# Substitutions in an antibody Fv against a NIPSNAP domain protein

The target is a NIPSNAP domain-containing protein from Alphaproteobacteria. Its site combines a helical surface with neighbouring strands, offering hydrophobic side chains, charged groups and exposed backbone.

Target sequence: MIIEHRTYKIKPGKLNLLMDLYEKEGMAVHKEILGNQIGYFYTEIGPLNEIVHLYGYESLDDRAKRRKKLSQNEVWQKYITKAIDLIEYQESKILLPADFSAIK

Starting Fv: VH: EVQLVQSGAEVKKPGESLKISCKGSGYTRRIQLIGWVRQMPGKGLEWMGMIILNSGDAYYSEKFKVQVTISADKSISTAYLQWSSLKASDTAMYYCARRKTAGIRALYYWGQGTLVTVSS VL: DIVMTQTPLSLSVTPGQPASISCRSSQSLLDDNGKNKLHWYLQKPGQSPQLLIYEASNRASGVPDRFSGSGSGTDFTLKISRVEAEDVGVYYCMQSYTAHSTFGQGTKVEIK

Modelled complex:
């Protein structure tokens, strides 16, 4: 399994608005199409106004297929149109679990 | 002020592949959204889709989702539009454009355009 | 897709006279924040499009005050109080209410 670690920096004062928008409009289709959301987190201490998502995929090819399907979904497109307005910065990286990791 | 520079004009035959580019301004800490707009000869503007340079997430209009691929290389602030097999009907001017700020969805900055000519 | 309909499709104007272009959308463009996601562009002959008006009524930086936008919901208007020779070209409205934006057909403005 490979892990995608996505970090979103949210505009000041907009964190709860984005999380509410996600839960109401984006979460169901997002979780269904990507298939393995490991977690959805926000910062309590440290760099404020950040959200972290973790997703598991079988391979980079699996990720590419799932993310293309997501980007073409009408419900997701409606969500992302609104969500982009609230995001200051985003980044993504691909991780491999260590052999001793509880999540592999 | 020019902030988007597109690759040069292309003359191609049907069935050939093509990848055109749109290079943005240098470093930014803000989300960068690059949209692609087609203008067929003598016709109006058509939205094709967009890409978030920071993550490579691409979003397509229904008409174009199977006809083109939108991609990015954020290390050089560049978005791409590509065809695996060109058709004569792909002959058009292609513009890239971006927002000034994420919250205002207007396309404030436009590239100079890339003319693609596909003829048999 | 949201259909954007412009009227007229062509307009011939005497220099110094006013011009008005209408844009109608197939559904409301008013978002949850009370902003109309409707924008106006001008494409001068041989040039890239340029933003004139954003969110129905706000002039973009450097746009002369003879350009004004109005309207809300589904009906929008671009006005040019005094058309000048440099205003010739094709005017487009665009919605950004959804992720896949759509343009109107364009209105060609000419000097007669």
């Amino acid at each position: 399994m490979i892990i995608e670690h996505r970090t979103y920096k949210i505009k000041p004062g907009k964190l709860n608005l984005l999380m509410d928008l996600y839960e109401k409009e984006g979460m169901a289709v997002h979780k269904e199409i990507l298939g393995n959301q490991i977690g959805y987190f926000y910062t309590e201490i440290g760099p404020l106004n950040e959200i972290v998502h973790l997703y598991g995929y079988e391979s980079l090819d699996d990720r590419a297929k799932r993310r293309k399907k997501l980007s073409q979904n009408e419900v997701w497109q409606k969500y992302i149109t609104k969500a982009i307005d609230l995001i200051e910065y985003q980044e993504s990286k691909i991780l491999l679990p260590a052999d001793f990791s509880a999540i592999k | 002020e020019v902030q988007l520079v597109q690759s040069g004009a292309e003359v191609k035959k049907p069935g050939e592949s093509l990848k055109i580019s749109c290079k943005g301004s240098g470093y930014t800490r803000r989300i960068q959204l690059i949209g692609w707009v087609r203008q067929m000869p003598g016709k109006g503007l058509e939205w094709m889709g967009m890409i978030i340079l920071n993550s490579g997430d691409a979003y397509y209009s229904e008409k174009f989702k199977v006809q083109v691929t939108i991609s990015a290389d954020k290390s050089i602030s560049t978005a791409y539009l590509q065809w695996s097999s060109l058709k004569a009907s792909d002959t058009a001017m292609y513009y890239c454009a971006r927002r000034k700020t994420a919250g205002i969805r207007a396309l404030y900055y436009w590239g100079q355009g890339t003319l693609v000519t596909v003829s048999s | 897709d949201i259909v954007m309909t412009q009227t007229p499709l062509s307009l011939s104007v005497t220099p110094g006279q006013p011009a008005s272009i209408s844009c109608r959308s197939s559904q409301s463009l008013l978002d949850d924040n009370g902003k109309n996601k409707l924008h106006w562009y001008l494409q001068k002959p041989g040039q890239s499009p340029q933003l004139l008006i954003y969110e129905a009524s706000n002039r973009a930086s450097g746009v002369p005050d003879r350009f004004s936008g109005s309207g809300s919901g589904t009906d929008f208007t671009l006005k040019i109080s005094r058309v000048e020779a440099e205003d010739v070209g094709v005017y487009y409205c665009m919605q950004s209410y959804t992720a896949h934006s759509t343009f109107g057909q364009g209105t060609k403005v000419e000097i007669k």

The structures and every effect on binding described here come from computation, not from experiment. Numbering is sequential along each chain, and binder residues carry a heavy-chain or light-chain label.

In the starting design, our first lead, heavy-chain Ile31, Leu33 and Ile52 gather around target Ile84. Heavy-chain Asp57 pairs with target Arg6 and Arg67, and heavy-chain Arg105 with target Asp85, while CDR-L3 hydrogen-bonds to target Gln77 and Thr81.

## 1. Heavy-chain I34D and A58T

The variant with heavy-chain I34D and A58T is predicted to bind less tightly than the starting design. Heavy-chain Ile34 has no stable target contact, and heavy-chain Ala58 hydrogen-bonds to target Ser71 through its backbone. The variant cannot be placed reliably, so its contacts are unknown. Aspartate may disturb the packing beneath CDR-H1, but either substitution could be responsible.

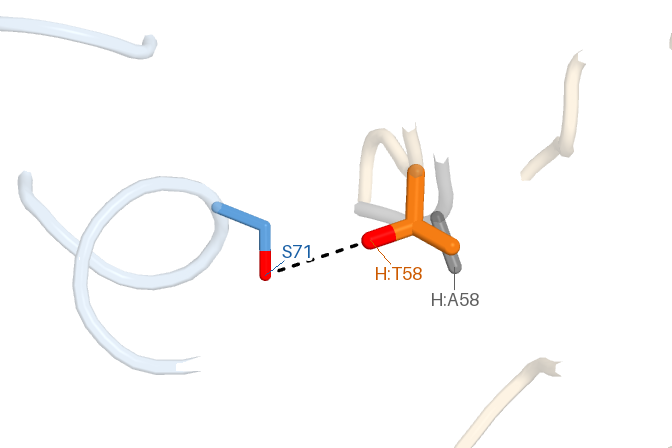
Heavy-chain A58T beside target Ser71, with the old side chain in gray, the new one in orange and the target in blue. The close-ups each come from a single predicted structure, whose polar contacts are dashed; the text counts only contacts that most of the models share.

## 2. Heavy-chain I31V and G103R

Once heavy-chain I31V and G103R are introduced, the Fv is expected to be a weaker binder. Heavy-chain Ile31 rests against target Ile84 and shares a backbone hydrogen bond with target Glu88. Heavy-chain Gly103 only grazes target Lys11 and Asp85. No dependable binding geometry emerges. Valine may leave a gap, or arginine may crowd the site and repel the lysine.

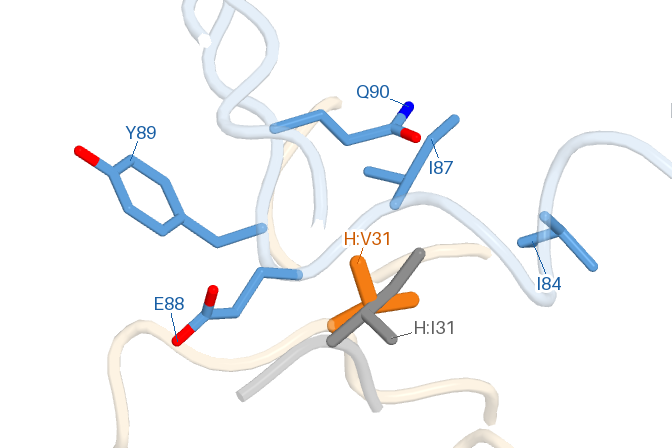
Heavy-chain I31V with target Ile84, Ile87, Glu88, Tyr89 and Gln90.

## 3. Heavy-chain I31F and light-chain A99G

Heavy-chain I31F with light-chain A99G makes the modelled binding worse. The first puts a rigid ring where isoleucine meets target Ile84. The second adds flexibility to a stretch of CDR-L3 backbone that hydrogen-bonds to target Thr81. Both are plausible costs, but the new complex is too uncertain to separate them.

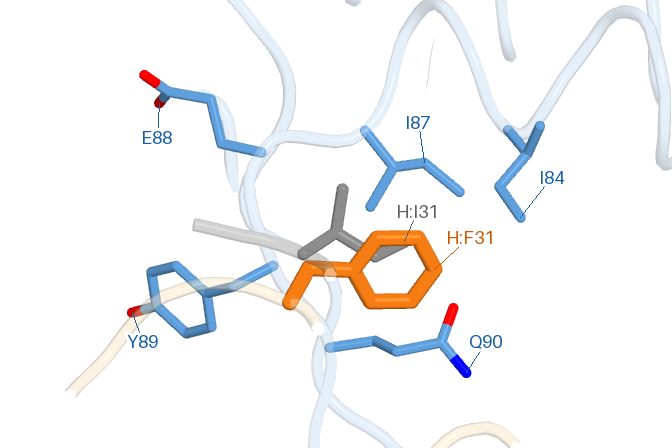
Heavy-chain I31F with target Ile84, Ile87, Glu88, Tyr89 and Gln90.

## 4. Heavy-chain R29L and N54S

The predicted effect of heavy-chain R29L and N54S on affinity is detrimental. Heavy-chain Arg29 brushes target Glu88 and Tyr89, and heavy-chain Asn54 lies against target Gln90. Losing a positive charge near glutamate, or shortening the reach to glutamine, could matter, though there is no trustworthy structure to check.

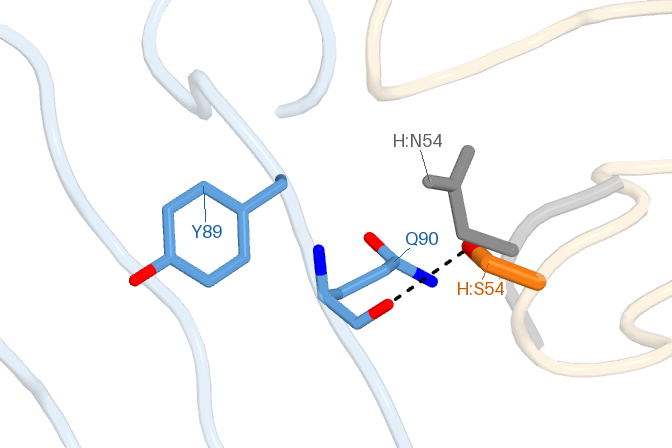
Heavy-chain N54S with target Tyr89 and Gln90.

## 5. Heavy-chain D57Q and light-chain A99I

The complex carrying heavy-chain D57Q and light-chain A99I is predicted to be far tighter, and this design becomes the current lead. Heavy-chain Gln57 gives up the salt bridges to target Arg6 and Arg67. It instead lies along Arg67, hydrogen-bonding to its side chain and backbone. Light-chain Ile99 keeps the backbone bond to target Thr81 and adds packing against target Gln77.

Elsewhere, heavy-chain Arg30 and Ile31 gain packing with target Tyr89 and Glu88 respectively, while heavy-chain Ser55 loses its bond to target Gln90. Isoleucine plausibly fills space that alanine leaves empty, but this design alone cannot assign the credit.

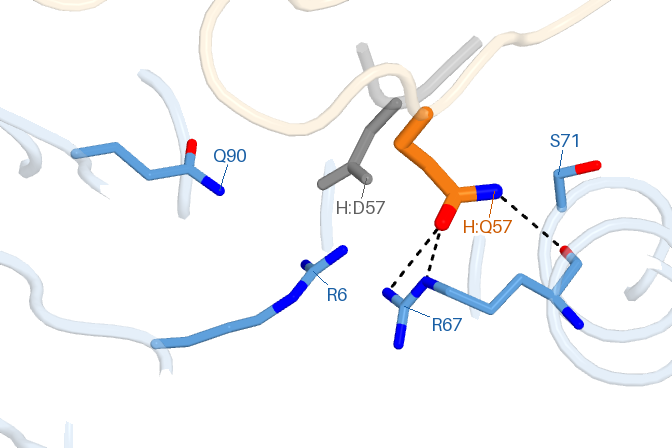
Heavy-chain D57Q with target Arg6, Arg67, Ser71 and Gln90.

## 6. Heavy-chain G103D

With heavy-chain G103D, the Fv becomes a weaker predicted binder than the current lead. Where glycine hardly meets the target, aspartate forms a salt bridge with target Lys11. Heavy-chain Arg99 also gains one with target Asp85, while light-chain His100 loses its packing against target Gln77. The new ion pairs may not repay the cost of bringing a carboxylate close to target Asp85.

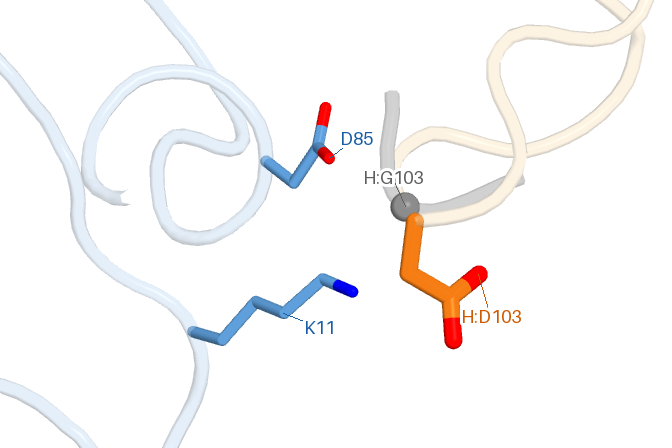
Heavy-chain G103D with target Lys11 and Asp85.

## 7. Heavy-chain I31R and light-chain Y97R

Heavy-chain I31R and light-chain Y97R make the computed binding far worse. In the current lead, heavy-chain Ile31 sits against target Ile87 and Glu88, and light-chain Tyr97 skims target Thr81. The variant has no reliable placement. A long, charged side chain probably suits the isoleucine's greasy surroundings poorly, although the light-chain substitution may contribute.

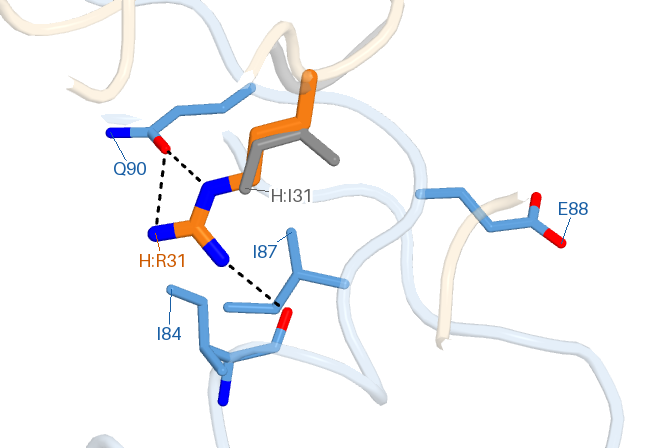
Heavy-chain I31R with target Ile84, Ile87, Glu88 and Gln90.

## 8. Heavy-chain I31L

The expected effect of heavy-chain I31L on affinity is unfavorable. Leucine retains the contact with target Ile87 and the backbone bond to Glu88, but its other packing shifts from Glu88 to Tyr89 and Gln90. Heavy-chain Ile52 and Ser55 gain contacts with target Gln90. However, heavy-chain Arg29 loses its backbone bond to that residue, and heavy-chain Arg30 leaves target Tyr89. Isoleucine's branching seems to seat CDR-H1 better along the strand.

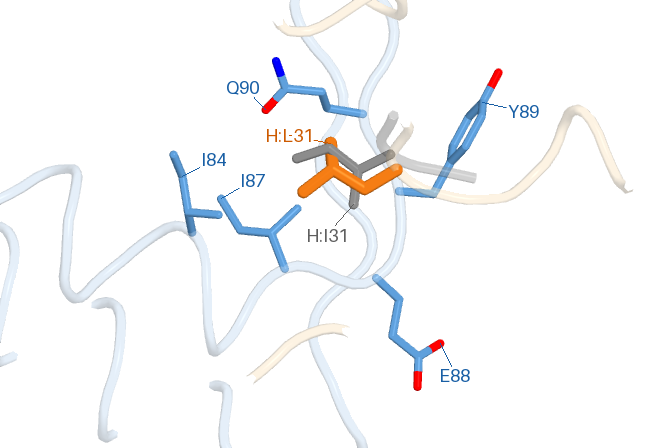
Heavy-chain I31L with target Ile84, Ile87, Glu88, Tyr89 and Gln90.

## 9. Heavy-chain Y59T

The heavy-chain Y59T variant is predicted to bind far less tightly than the current lead. This CDR-H2 tyrosine lies against target Ser71 and Ile80 and hydrogen-bonds to target Trp76. The variant yields no convincing complex, presumably because threonine, despite its hydroxyl, is too short to span that helical surface.

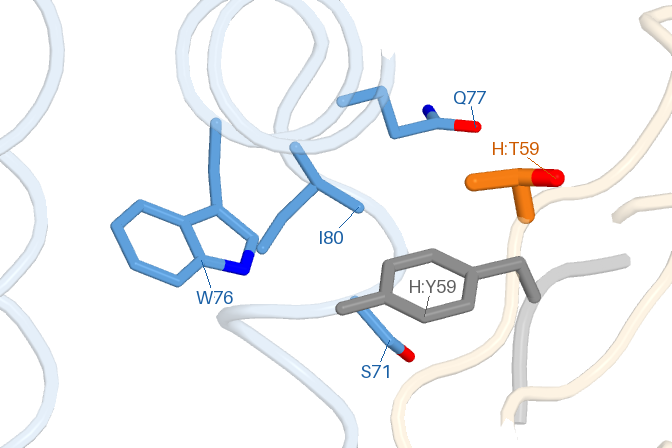
Heavy-chain Y59T with target Ser71, Trp76, Gln77 and Ile80.

## 10. Heavy-chain Y27H and R99I

Once heavy-chain Y27H and R99I are in place, modelled binding becomes much weaker. Heavy-chain Tyr27 has only glancing contact with target Glu91, as does heavy-chain Arg99 with target Ile84 and Asp85. Neither replacement holds a steady contact, and heavy-chain Ser55 regains its bond to target Gln90. These small changes do not explain so large a loss.

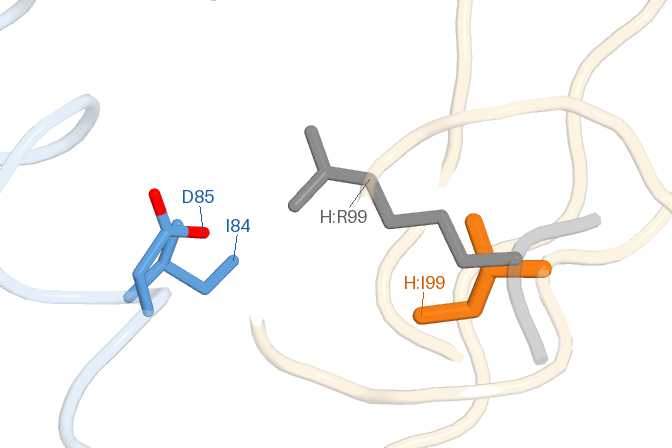
Heavy-chain R99I with target Ile84 and Asp85.

## 11. Heavy-chain R105L

Heavy-chain R105L is predicted to make the Fv bind far worse. The CDR-H3 arginine forms a salt bridge with target Asp85 and hydrogen-bonds to the backbone of target Thr81. Leucine can do neither and merely grazes this patch. New contacts appear: light-chain Asp32 with target Lys82, light-chain Lys37 with target Asp85, and heavy-chain Ile31 with target Ile84. They apparently cannot replace the arginine's two-point hold on the helix.

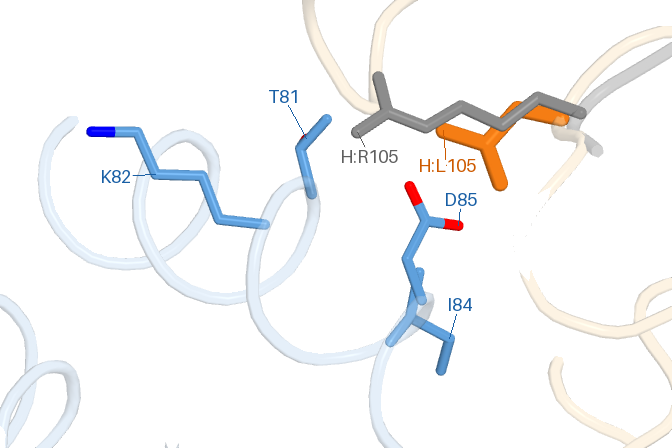
Heavy-chain R105L with target Thr81, Lys82, Ile84 and Asp85.

## 12. Heavy-chain N54Y and Y59H

The computed effect of heavy-chain N54Y and Y59H on affinity is strongly detrimental. Heavy-chain Asn54 fits against target Gln90 and bonds to its backbone, where tyrosine may be too bulky. Histidine may lack the reach of heavy-chain Tyr59 toward target Trp76 and Ile80. Without a dependable structure, both remain guesses.

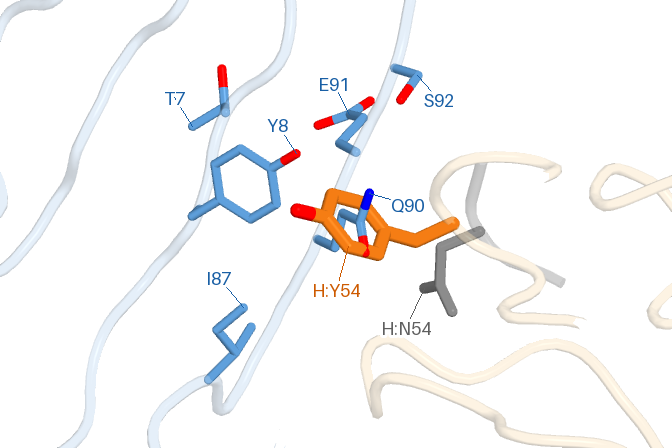
Heavy-chain N54Y, superimposed on the earlier design's pose, with target Thr7, Tyr8, Ile87, Gln90, Glu91 and Ser92.

## 13. Heavy-chain Y59F

The heavy-chain Y59F complex is expected to be less tight than that of the current lead. The ring still meets target Ser71 and Ile80 and adds Gln77, but the hydrogen bond to target Trp76 disappears. Heavy-chain Gln57 also trades its bond to the backbone of target Arg67 for packing against target Ser71. The loss is smaller than with threonine, suggesting that both ring and hydroxyl contribute.

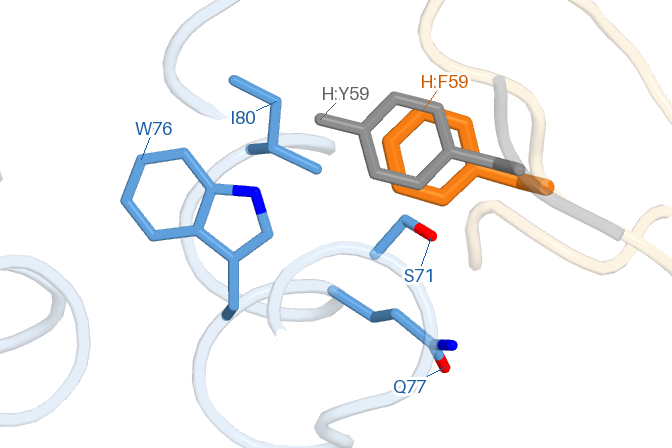
Heavy-chain Y59F with target Ser71, Trp76, Gln77 and Ile80.

## 14. Heavy-chain G103D and light-chain K37R

With heavy-chain G103D and light-chain K37R, the Fv becomes a tighter predicted binder and takes over as the current lead. Heavy-chain Asp103 forms a salt bridge with target Lys11 and presses against target Asp85. Light-chain Arg37 bridges to that same Asp85, whereas the lysine it replaces has no steady contact.

Design 6 differs only in lacking K37R, so the arginine makes the difference in this background, perhaps by offsetting the two neighbouring negative charges. Its effect without G103D is untested.

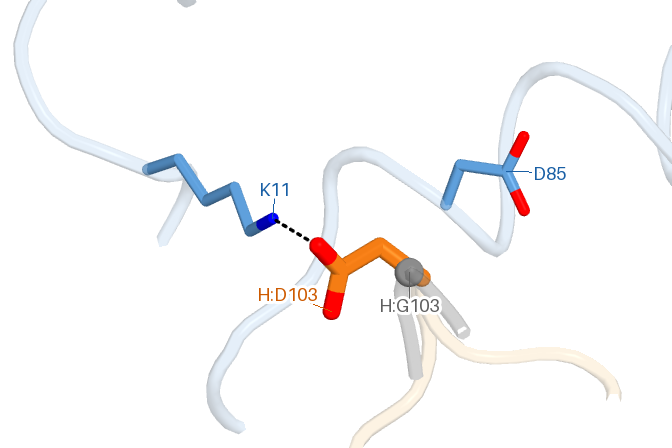
Heavy-chain G103D with target Lys11 and Asp85.

## 15. Heavy-chain S55H and light-chain I99Y

Heavy-chain S55H and light-chain I99Y make the modelled binding much worse. In the current lead, the backbone of heavy-chain Ser55 bonds to target Arg63, and light-chain Ile99 engages target Gln77 and Thr81. Either new ring may overfill its space, but the variant's position is too uncertain to tell.

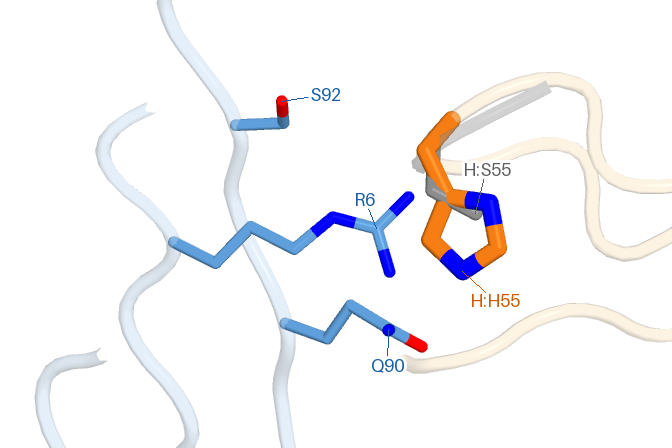
Heavy-chain S55H with target Arg6, Gln90 and Ser92.

## 16. Heavy-chain R29I and R99S

The predicted effect of heavy-chain R29I and R99S is a large loss of affinity. Heavy-chain Arg29 now lies against target Tyr89, pairs backbones with Gln90 and forms a salt bridge with Glu91, which isoleucine cannot do. Heavy-chain Arg99 only skims target Ile84 and Asp85, yet both designs that replace it fare very poorly. Neither isolates it, and this variant gives no reliable geometry.

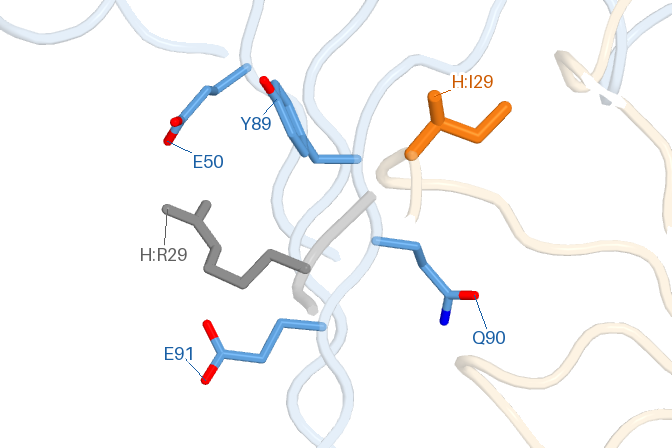
Heavy-chain R29I, superimposed on the earlier design's pose, with target Glu50, Tyr89, Gln90 and Glu91.

## 17. Heavy-chain Q57D

The heavy-chain Q57D variant is predicted to bind more tightly than the current lead and replaces it. Glutamine's packing and backbone bond at target Arg67 give way to salt bridges with target Arg6 and Arg67. A carboxylate appears to suit this arginine pair better than a neutral amide. Since this restores the starting residue, light-chain A99I is the likely source of the gain in design 5, although the backgrounds differ.

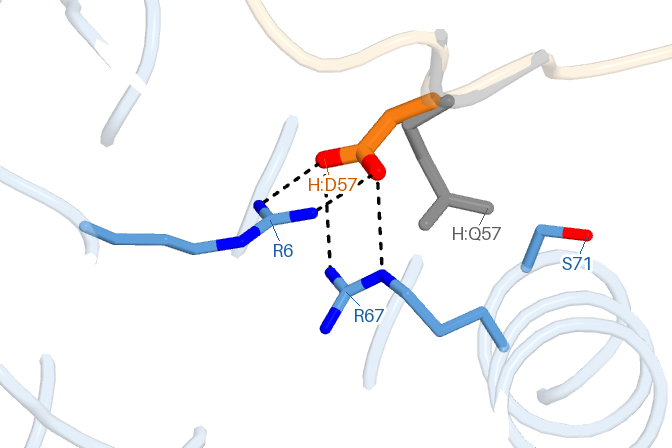
Heavy-chain Q57D with target Arg6, Arg67 and Ser71.

## What this target wants from a binder

Design 17 is the best overall, with far better predicted binding than the start. It carries heavy-chain G103D and light-chain K37R and A99I.

Final Fv: VH: EVQLVQSGAEVKKPGESLKISCKGSGYTRRIQLIGWVRQMPGKGLEWMGMIILNSGDAYYSEKFKVQVTISADKSISTAYLQWSSLKASDTAMYYCARRKTADIRALYYWGQGTLVTVSS VL: DIVMTQTPLSLSVTPGQPASISCRSSQSLLDDNGKNRLHWYLQKPGQSPQLLIYEASNRASGVPDRFSGSGSGTDFTLKISRVEAEDVGVYYCMQSYTIHSTFGQGTKVEIK

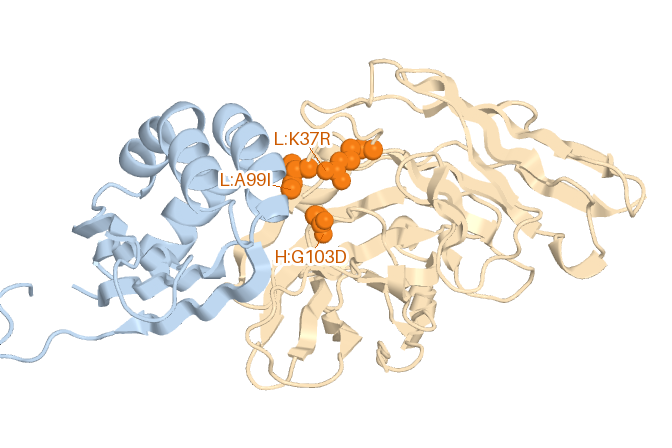
The whole final complex, with the target in pale blue, the binder in pale orange and side chains that differ from the start as orange spheres.

Along the target strand from Ile87 to Glu91, the predictions favor backbone pairing by heavy-chain Arg29 and Ile31, with the compact, polar heavy-chain Asn54 alongside. On the helices, they favor both the ring and hydroxyl of heavy-chain Tyr59, and probably a branched aliphatic side chain at light-chain position 99. Heavy-chain Leu33, Ile52 and Ala102 provide hydrophobic cover for target Ile84.

The preferred charges complement the target's: heavy-chain Asp57 faces target Arg6 and Arg67, while heavy-chain Arg105 and light-chain Arg37 face target Asp85. Heavy-chain Asp103 reaches target Lys11, but is favored here only together with light-chain Arg37.

The predictions argue against even conservative substitutions at heavy-chain Ile31 and Tyr59, and against trading heavy-chain Arg105 for a hydrophobic residue. On the less certain evidence of paired substitutions, they also discourage removing heavy-chain Arg29 or Arg99, or placing rings at heavy-chain positions 54 and 55 or light-chain position 99.